Mutating a minibinder against a bacterial DUF2203 protein

The target is a bacterial DUF2203 domain-containing protein, possibly just one domain of it. The binding site combines helical surface with neighboring strands and loops, and the binder has 66 residues in three helices.

Target sequence: MPIEHPAPRIFTLDEALSVFPRVTALTDHAVSAAAVVEAQLVAVKESAERRKELEAEYADVVRGWAQDVMRLGCEVKGLWLVDFDNGEGYYCWRYPEERLEYFHDYASGFTGRTKIA

Starting binder: SYTLSEMERIVVSGVIFYRIAKKMKDSKDIKDRAERELAKILLKNIEAELEKNPEMKKMFEERLKQ

Folding the sequences together gives this model.
Amino acid sequence: MPIEHPAPRIFTLDEALSVFPRVTALTDHAVSAAAVVEAQLVAVKESAERRKELEAEYADVVRGWAQDVMRLGCEVKGLWLVDFDNGEGYYCWRYPEERLEYFHDYASGFTGRTKIA
Amino acid sequence: SYTLSEMERIVVSGVIFYRIAKKMKDSKDIKDRAERELAKILLKNIEAELEKNPEMKKMFEERLKQ
């Protein structure tokens, strides 16, 4: 499957909250799979072939996660950072945050986010 | 702040996406371009973390040579 993604959708807060449990479930699974490969990559020292194989596995895990999240209409902005476009900015979540409770406008980015009142 | 193991994991992922972005720079295959664009998005956030943490940046540079 090509790594093309559907156009991002515009979410109300209620819509983002309804989709959010699916985003956390997909992300939990991907984080777990990536952690196994990461541990092996940290340990590999003597085989460029083995390292390349592990790097491909890691990239596949991340790509699959990004595709799944983008199919829900979200945008991927980093590992493991997911934005929900609301027409004025983004409801913003990064694993392992338990709730979807941050927002930033289009210009501010992740570091400028604030809690939703 | 990051533990040593957290820094190692960030560095490993950064190196992976750096290599993907570099390998596919001149590819005209649409699948390669999509993969390169994802790698660039992910790398940008990692590079921001590296600029905040000189020890992690040194780890990244060392691992990239391997």
């Amino acid at each position: 499957m090509p790594i093309e993604h559907p156009a991002p959708r515009i979410f109300t807060l209620d819509e983002a909250l309804s989709v959010f449990p699916r985003v956390t479930a997909l992300t939990d699974h991907a984080v777990s799979a990536a952690a196994v490969v990461e541990a092996q990559l940290v340990a590999v020292k003597e085989s460029a072939e083995r390292r390349k194989e592990l790097e491909a596995e890691y990239a596949d895990v991340v790509r699959g996660w990004a595709q799944d999240v983008m199919r829900l209409g979200c945008e991927v902005k980093g590992l493991w950072l997911v934005d929900f476009d609301n027409g004025e900015g983004y409801y913003c979540w990064r694993y392992p945050e338990e709730r979807l409770e941050y927002f930033h406008d289009y210009a501010s980015g992740f570091t400028g986010r604030t809690k939703i009142a | 702040s990051y533990t040593l193991s957290e820094m190692e994991r960030i560095v490993v992922s950064g190196v992976i996406f750096y290599r993907i972005a570099k390998k596919m720079k001149d590819s005209k295959d649409i699948k390669d371009r999509a993969e390169r664009e994802l790698a660039k998005i992910l790398l940008k956030n990692i590079e921001a973390e590296l600029e905040k943490n000189p020890e992690m940046k040194k780890m990244f540079e060392e691992r990239l040579k391997q």

The target offers nonpolar side chains such as L41, Y58, V62 and L79 among charged ones such as E38, R51, E55 and R63. Each variant mutates the running best, initially the starting binder. None of these binders has been made or assayed, so all structures and binding effects are predictions.

What happens with E8V, L38I and Q66Y, where binder E8 meets target V42, binder L38 rests against target R63 and A66, and the backbone of binder Q66 hydrogen-bonds to target R51? The combination is predicted to be very harmful. No reliable binding arrangement emerges, so the contacts cannot single out a cause.

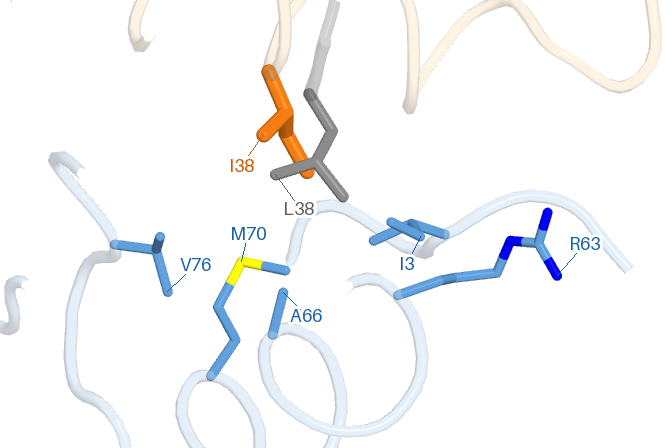
L38I near target R63 and A66, with the old side chain gray, the new one orange and target residues blue. Each close-up shows one of several predicted models, with close polar atoms joined by dashes; the text counts only contacts that most of the models share.

How do S13H, F17E and R19T fare, given that S13 touches target Y58, F17 touches target Y58 and V62, and R19 forms a salt bridge with target E55? They are predicted to impair binding severely, leaving the binder's placement uncertain. Charge on a nonpolar patch and loss of the salt bridge are both plausible causes.

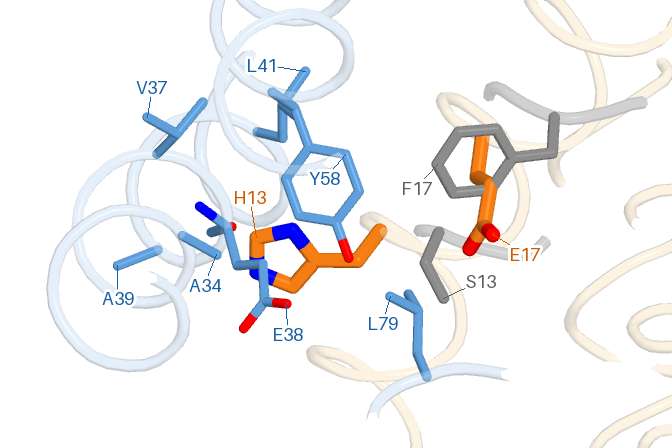
F17E and S13H with target E38, L41, Y58 and L79.

What about E8D, L38H and E49K, replacing the residue against target V42, the one against target R63 and A66, and one without a steady contact? These are predicted to be harmless but bring no gain, and are not kept. D8 still meets target V42, H38 turns to target I3, and K49 sits near the like-charged target R94. New contacts, including binder L42 with target V62, may offset the lost hydrogen bond from binder N45 to target K77.

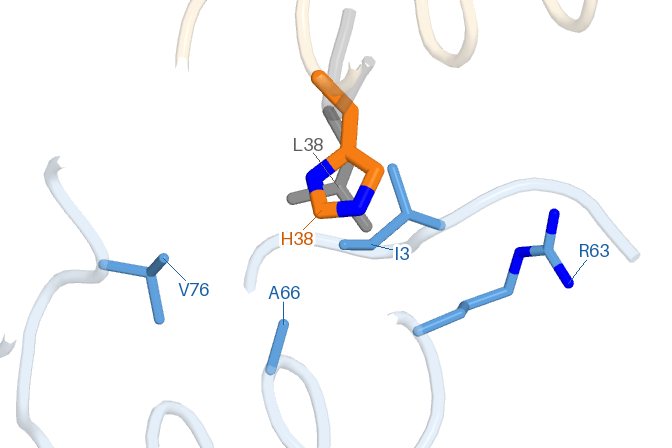
L38H with target I3, R63 and A66.

What follows from I16F, F17L and I30P, when I16 lies against target E55 and Y58, F17 against target Y58 and V62, and I30 only grazes target E4? The predicted harm is large, and no dependable complex is found. Two neighboring contacts are reshaped, and proline may disturb helix 2, so the blame cannot be assigned.

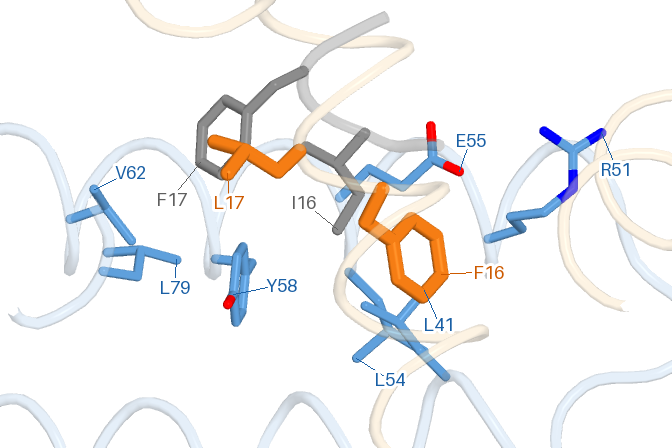
F17L and I16F with target E55, Y58 and V62.

What do I20F, E35Q and Q66Y do, where I20 brushes target A59, E35 pairs with target R63, and Q66 bonds through its backbone to target R51? Binding is predicted to be badly impaired, with no trustworthy placement. Neutral glutamine cannot keep the salt bridge, though either added aromatic ring could also be responsible.

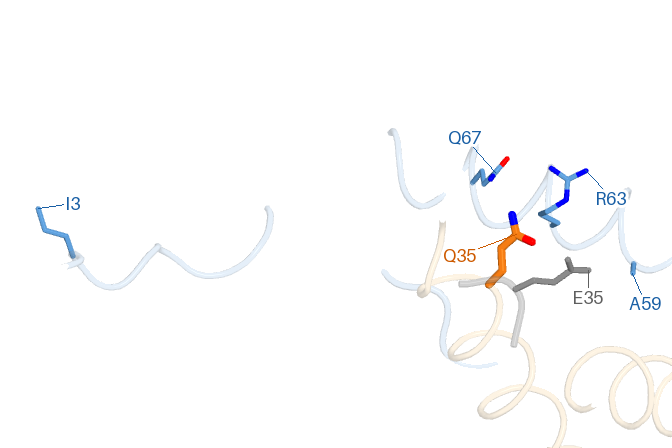
E35Q with target A59, R63 and Q67.

What is the effect of F17L alone, replacing the ring against target Y58 and V62? This single mutation is predicted to be very harmful. The binder shifts, L17 moves to target G78 and L79, and helix 1 loses contacts with target E38, L41 and V42. Leucine is also hydrophobic, so phenylalanine's size and flat shape probably hold the helix in position.

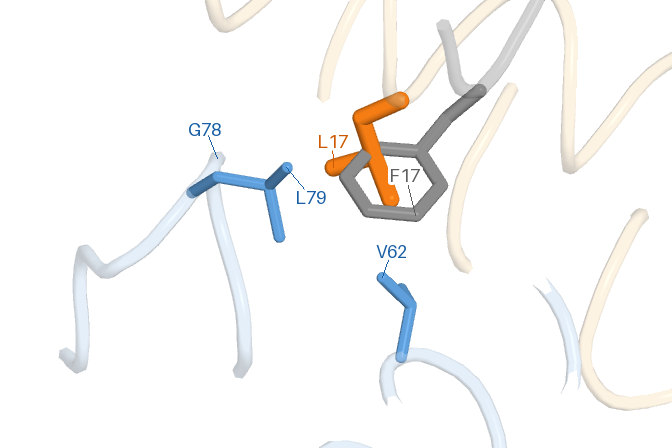
F17L with target V62, G78 and L79.

How does the binder respond to R9S, S13V and L42S, whose original residues touch target E38, target Y58, and target G78 and L79, respectively? The variant is predicted to impair binding greatly and has no credible placement. The two serines offer much less packing surface, and branched valine may crowd target Y58.

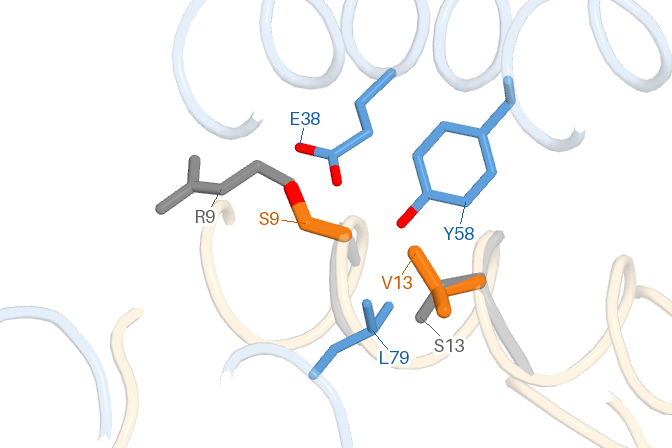
R9S and S13V with target E38, Y58 and L79.

R19 pairs with target E55 but also lies near the positive target R51, so what does R19M do? It is predicted to be very harmful, and the binder no longer settles convincingly. Methionine is long but uncharged, suggesting that the salt bridge is worth more than any relief from repulsion.

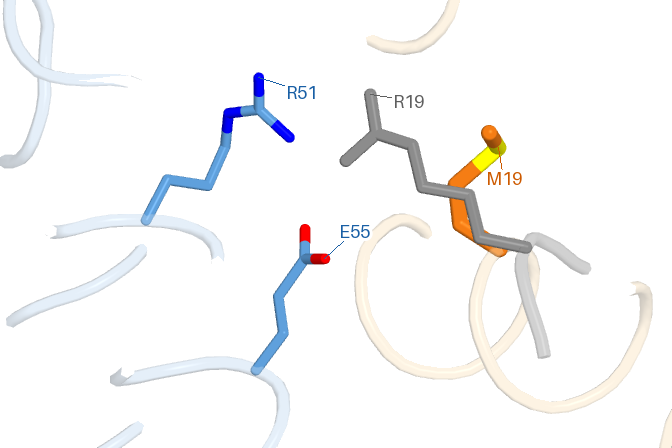
R19M with target R51 and E55.

What comes of F17H, K40R and I41D, where F17 contacts target Y58 and V62, K40 has no steady partner, and I41 rests on target K77? Together they are predicted to impair binding sharply. The binder sits differently, with H17 touching and hydrogen-bonding to target Y58, D41 scarcely reaching target K77, and R40 still unpartnered. Polar groups may substitute poorly for the nonpolar packing at positions 17 and 41.

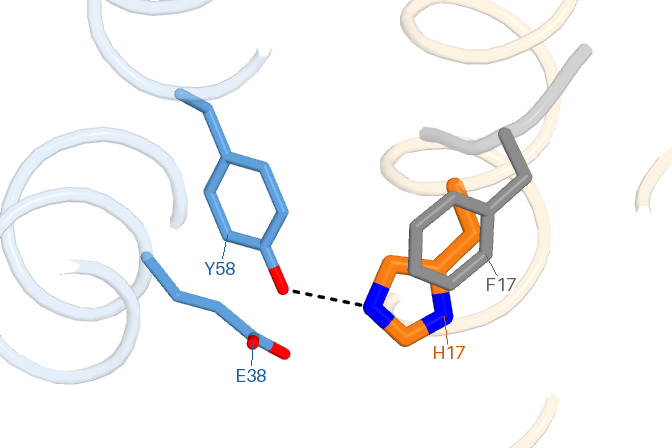
F17H with target E38 and Y58.

What happens under I16M, L42Q and R63A, when I16 meets target E55 and Y58, L42 meets target G78 and L79, and binder R63 hydrogen-bonds to the backbone of target L41? The set is predicted to be highly harmful, with no reliable complex. Alanine cannot make that bond and glutamine brings polarity to a nonpolar contact, but neither change is isolated.

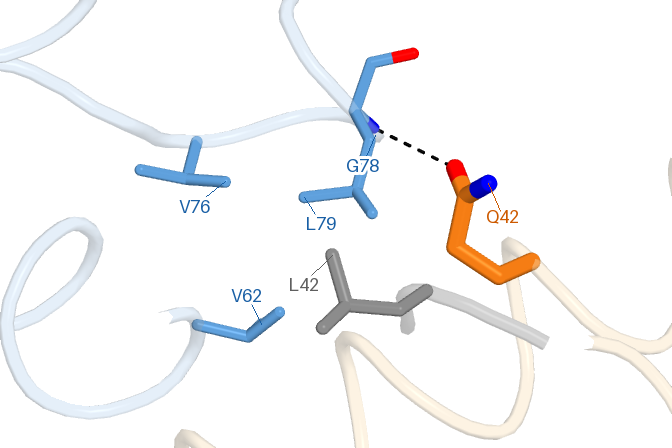
L42Q with target V62, G78 and L79.

What does V12I do to the residue lying against target L41? It is predicted to be helpful, and the variant becomes the running best. I12 keeps that contact, while binder E8 loosens from target V42. The extra carbon may fill the nonpolar space better, although no new contact accounts for the gain.

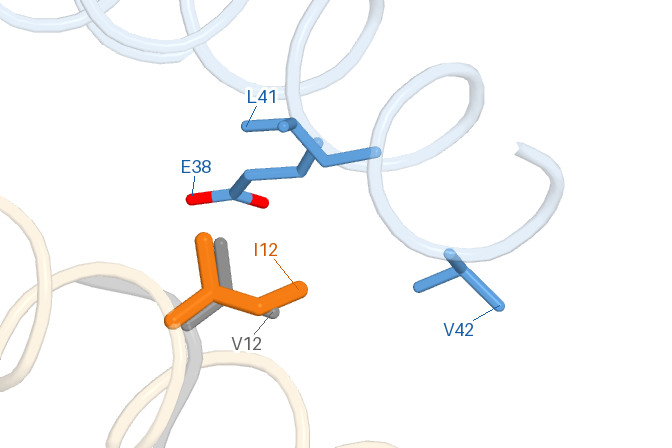
V12I with target E38, L41 and V42.

With I12 in place, how do R19Y, A34G and L42M fare, given R19's salt bridge to target E55, A34's faint contact with target P2, and L42's fit against target G78 and L79? They are predicted to be very harmful, leaving the placement unresolved. Losing the salt bridge could suffice, as with R19M, and glycine may also weaken helix 2.

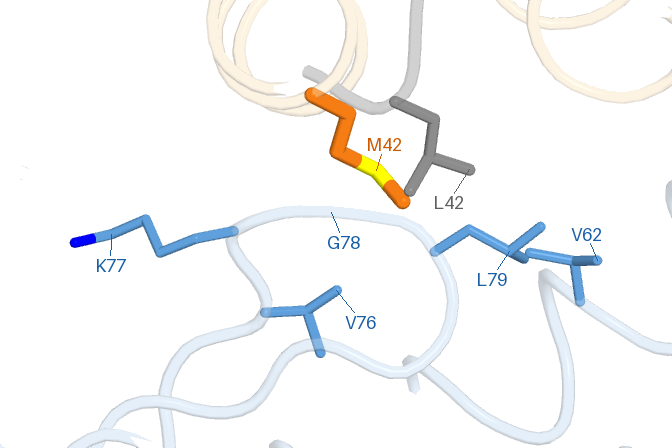
L42M with target V62, G78 and L79.

What does I12R make of the contact with target L41? Binding is predicted to be strongly impaired. The binder shifts, R12 only skims target E38, and binder S13 and I16 lose contact with target Y58 and E55, respectively. New contacts elsewhere do not compensate. A long, charged side chain seems ill suited to this nonpolar spot.

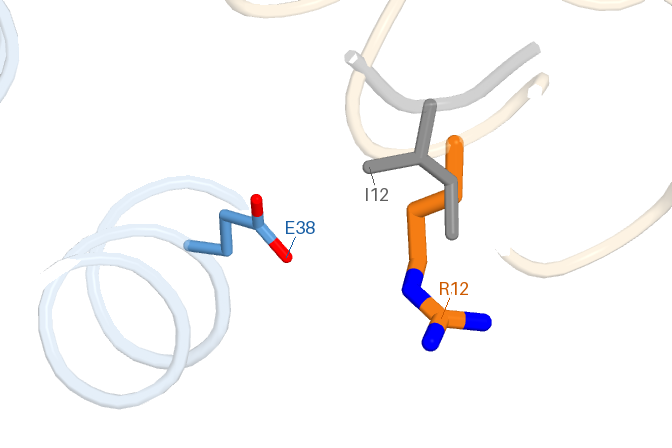
I12R with target E38.

What results from I16H, R19L and A34R, where I16 touches target E55 and Y58, R19 pairs with target E55, and A34 grazes target P2? The variant is predicted to do great harm, and no convincing arrangement appears. The missing salt bridge is again a likely contributor, which obscures the other mutations' effects.

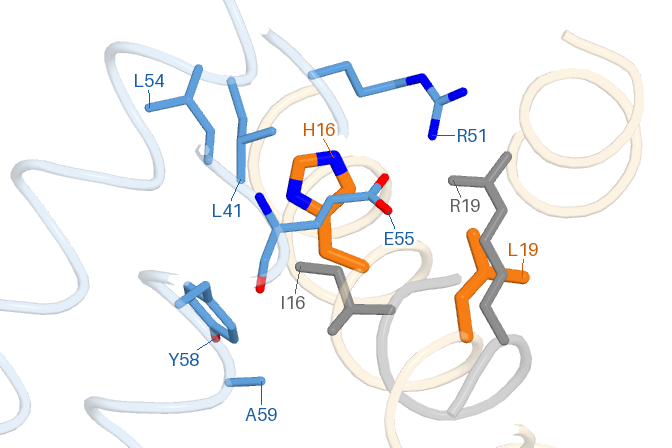
I16H and R19L with target R51, E55 and Y58.

How about R9E, R19M and E35I, replacing the residue against target E38 and the salt-bridge partners of target E55 and R63? These are predicted to impair binding heavily, with no dependable placement. R19M is damaging by itself, while removing the other bridge and putting a negative charge beside target E38 may add to the cost.

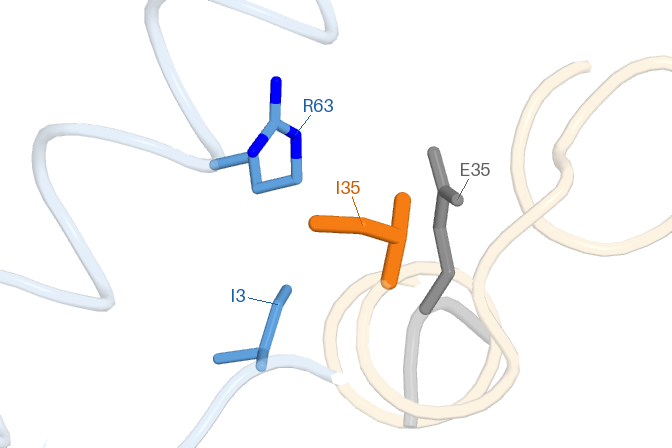
E35I with target I3 and R63.

What do E8Q, S13A and M24L bring, when E8 now only brushes target V42, S13 touches target Y58, and M24 has no steady contact? They are predicted to improve binding, and all three enter the running best. The contacts stay essentially the same and do not explain the gain. Alanine favors helices and may suit the aromatic ring, but no mutation can be credited separately.

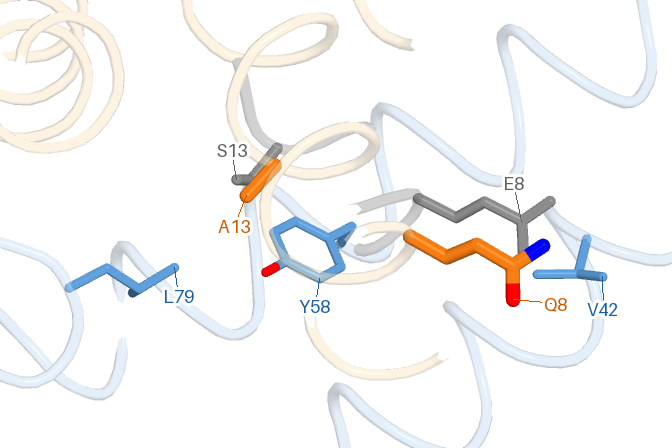
S13A and E8Q with target V42, Y58 and L79.

What follows from I16G, N45Q and E55K, where I16 lies against target E55 and Y58, N45 lightly touches target K77, G78 and L81, and binder E55 has no steady partner? The variant is predicted to be harmful. The binder shifts, G16 makes only slight contacts, binder K55 stays unpartnered, and binder F17 leaves target Y58. Q45 hydrogen-bonds to the backbone of target V76 and binder R9 gains a salt bridge with target E38, but these apparently cannot repay the lost packing.

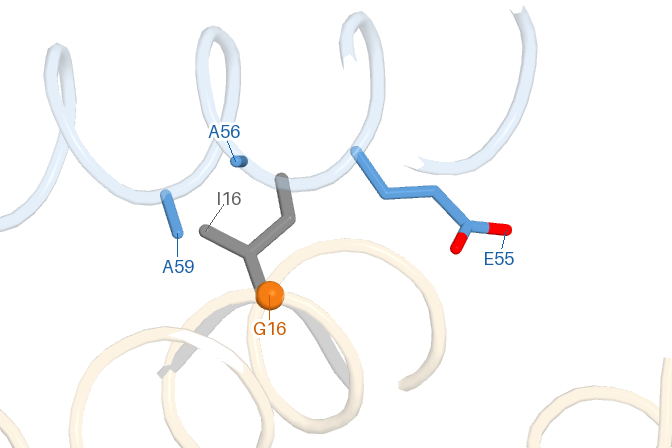
I16G with target E55, A56 and A59.

What is the outcome of I12K, I16G and E37F, given I12's light contact with target E38, L41 and V42, I16's fit against target E55 and Y58, and E37's lack of a steady partner? The predicted harm is severe, and the binder finds no reliable position. Lysine may repeat arginine's mismatch at position 12, while glycine removes a packing side chain.

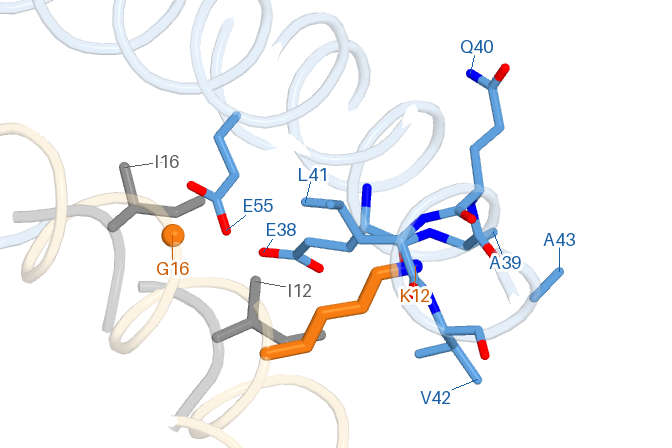
I12K and I16G with target E38, L41, V42 and E55.

The best design overall carries E8Q, V12I, S13A and M24L. It is predicted to bind far better than the start, with a confidently modelled interface.

Final binder: SYTLSEMQRIVIAGVIFYRIAKKLKDSKDIKDRAERELAKILLKNIEAELEKNPEMKKMFEERLKQ

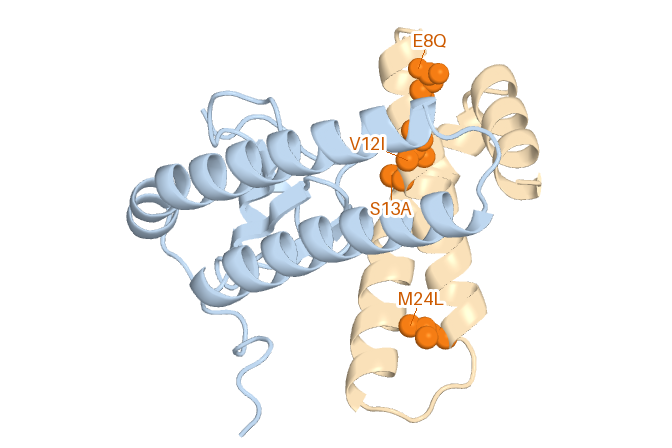
The final complex, with the target pale blue, the binder pale orange and the mutated side chains as orange spheres.

The predictions favor a binder whose first helix presents phenylalanine at 17 to target Y58, A59 and V62, arginine at 19 to target E55, and isoleucine at 12 near target L41. Single mutations support these three choices. Combined mutations suggest, less firmly, a small residue at 13 and isoleucine at 16 against target Y58, with arginine at 9 beside target E38.

On helix 2, they favor keeping E35 paired with target R63, I41 against target K77, and L42 against target G78 and L79, though none is tested alone. Binder R63 and Q66 retain hydrogen bonds to target L41 and R51, and positions 8 and 38 tolerate some change. The main things to avoid are shrinking F17 or making it polar, neutralizing R19, and placing a long positive side chain at 12.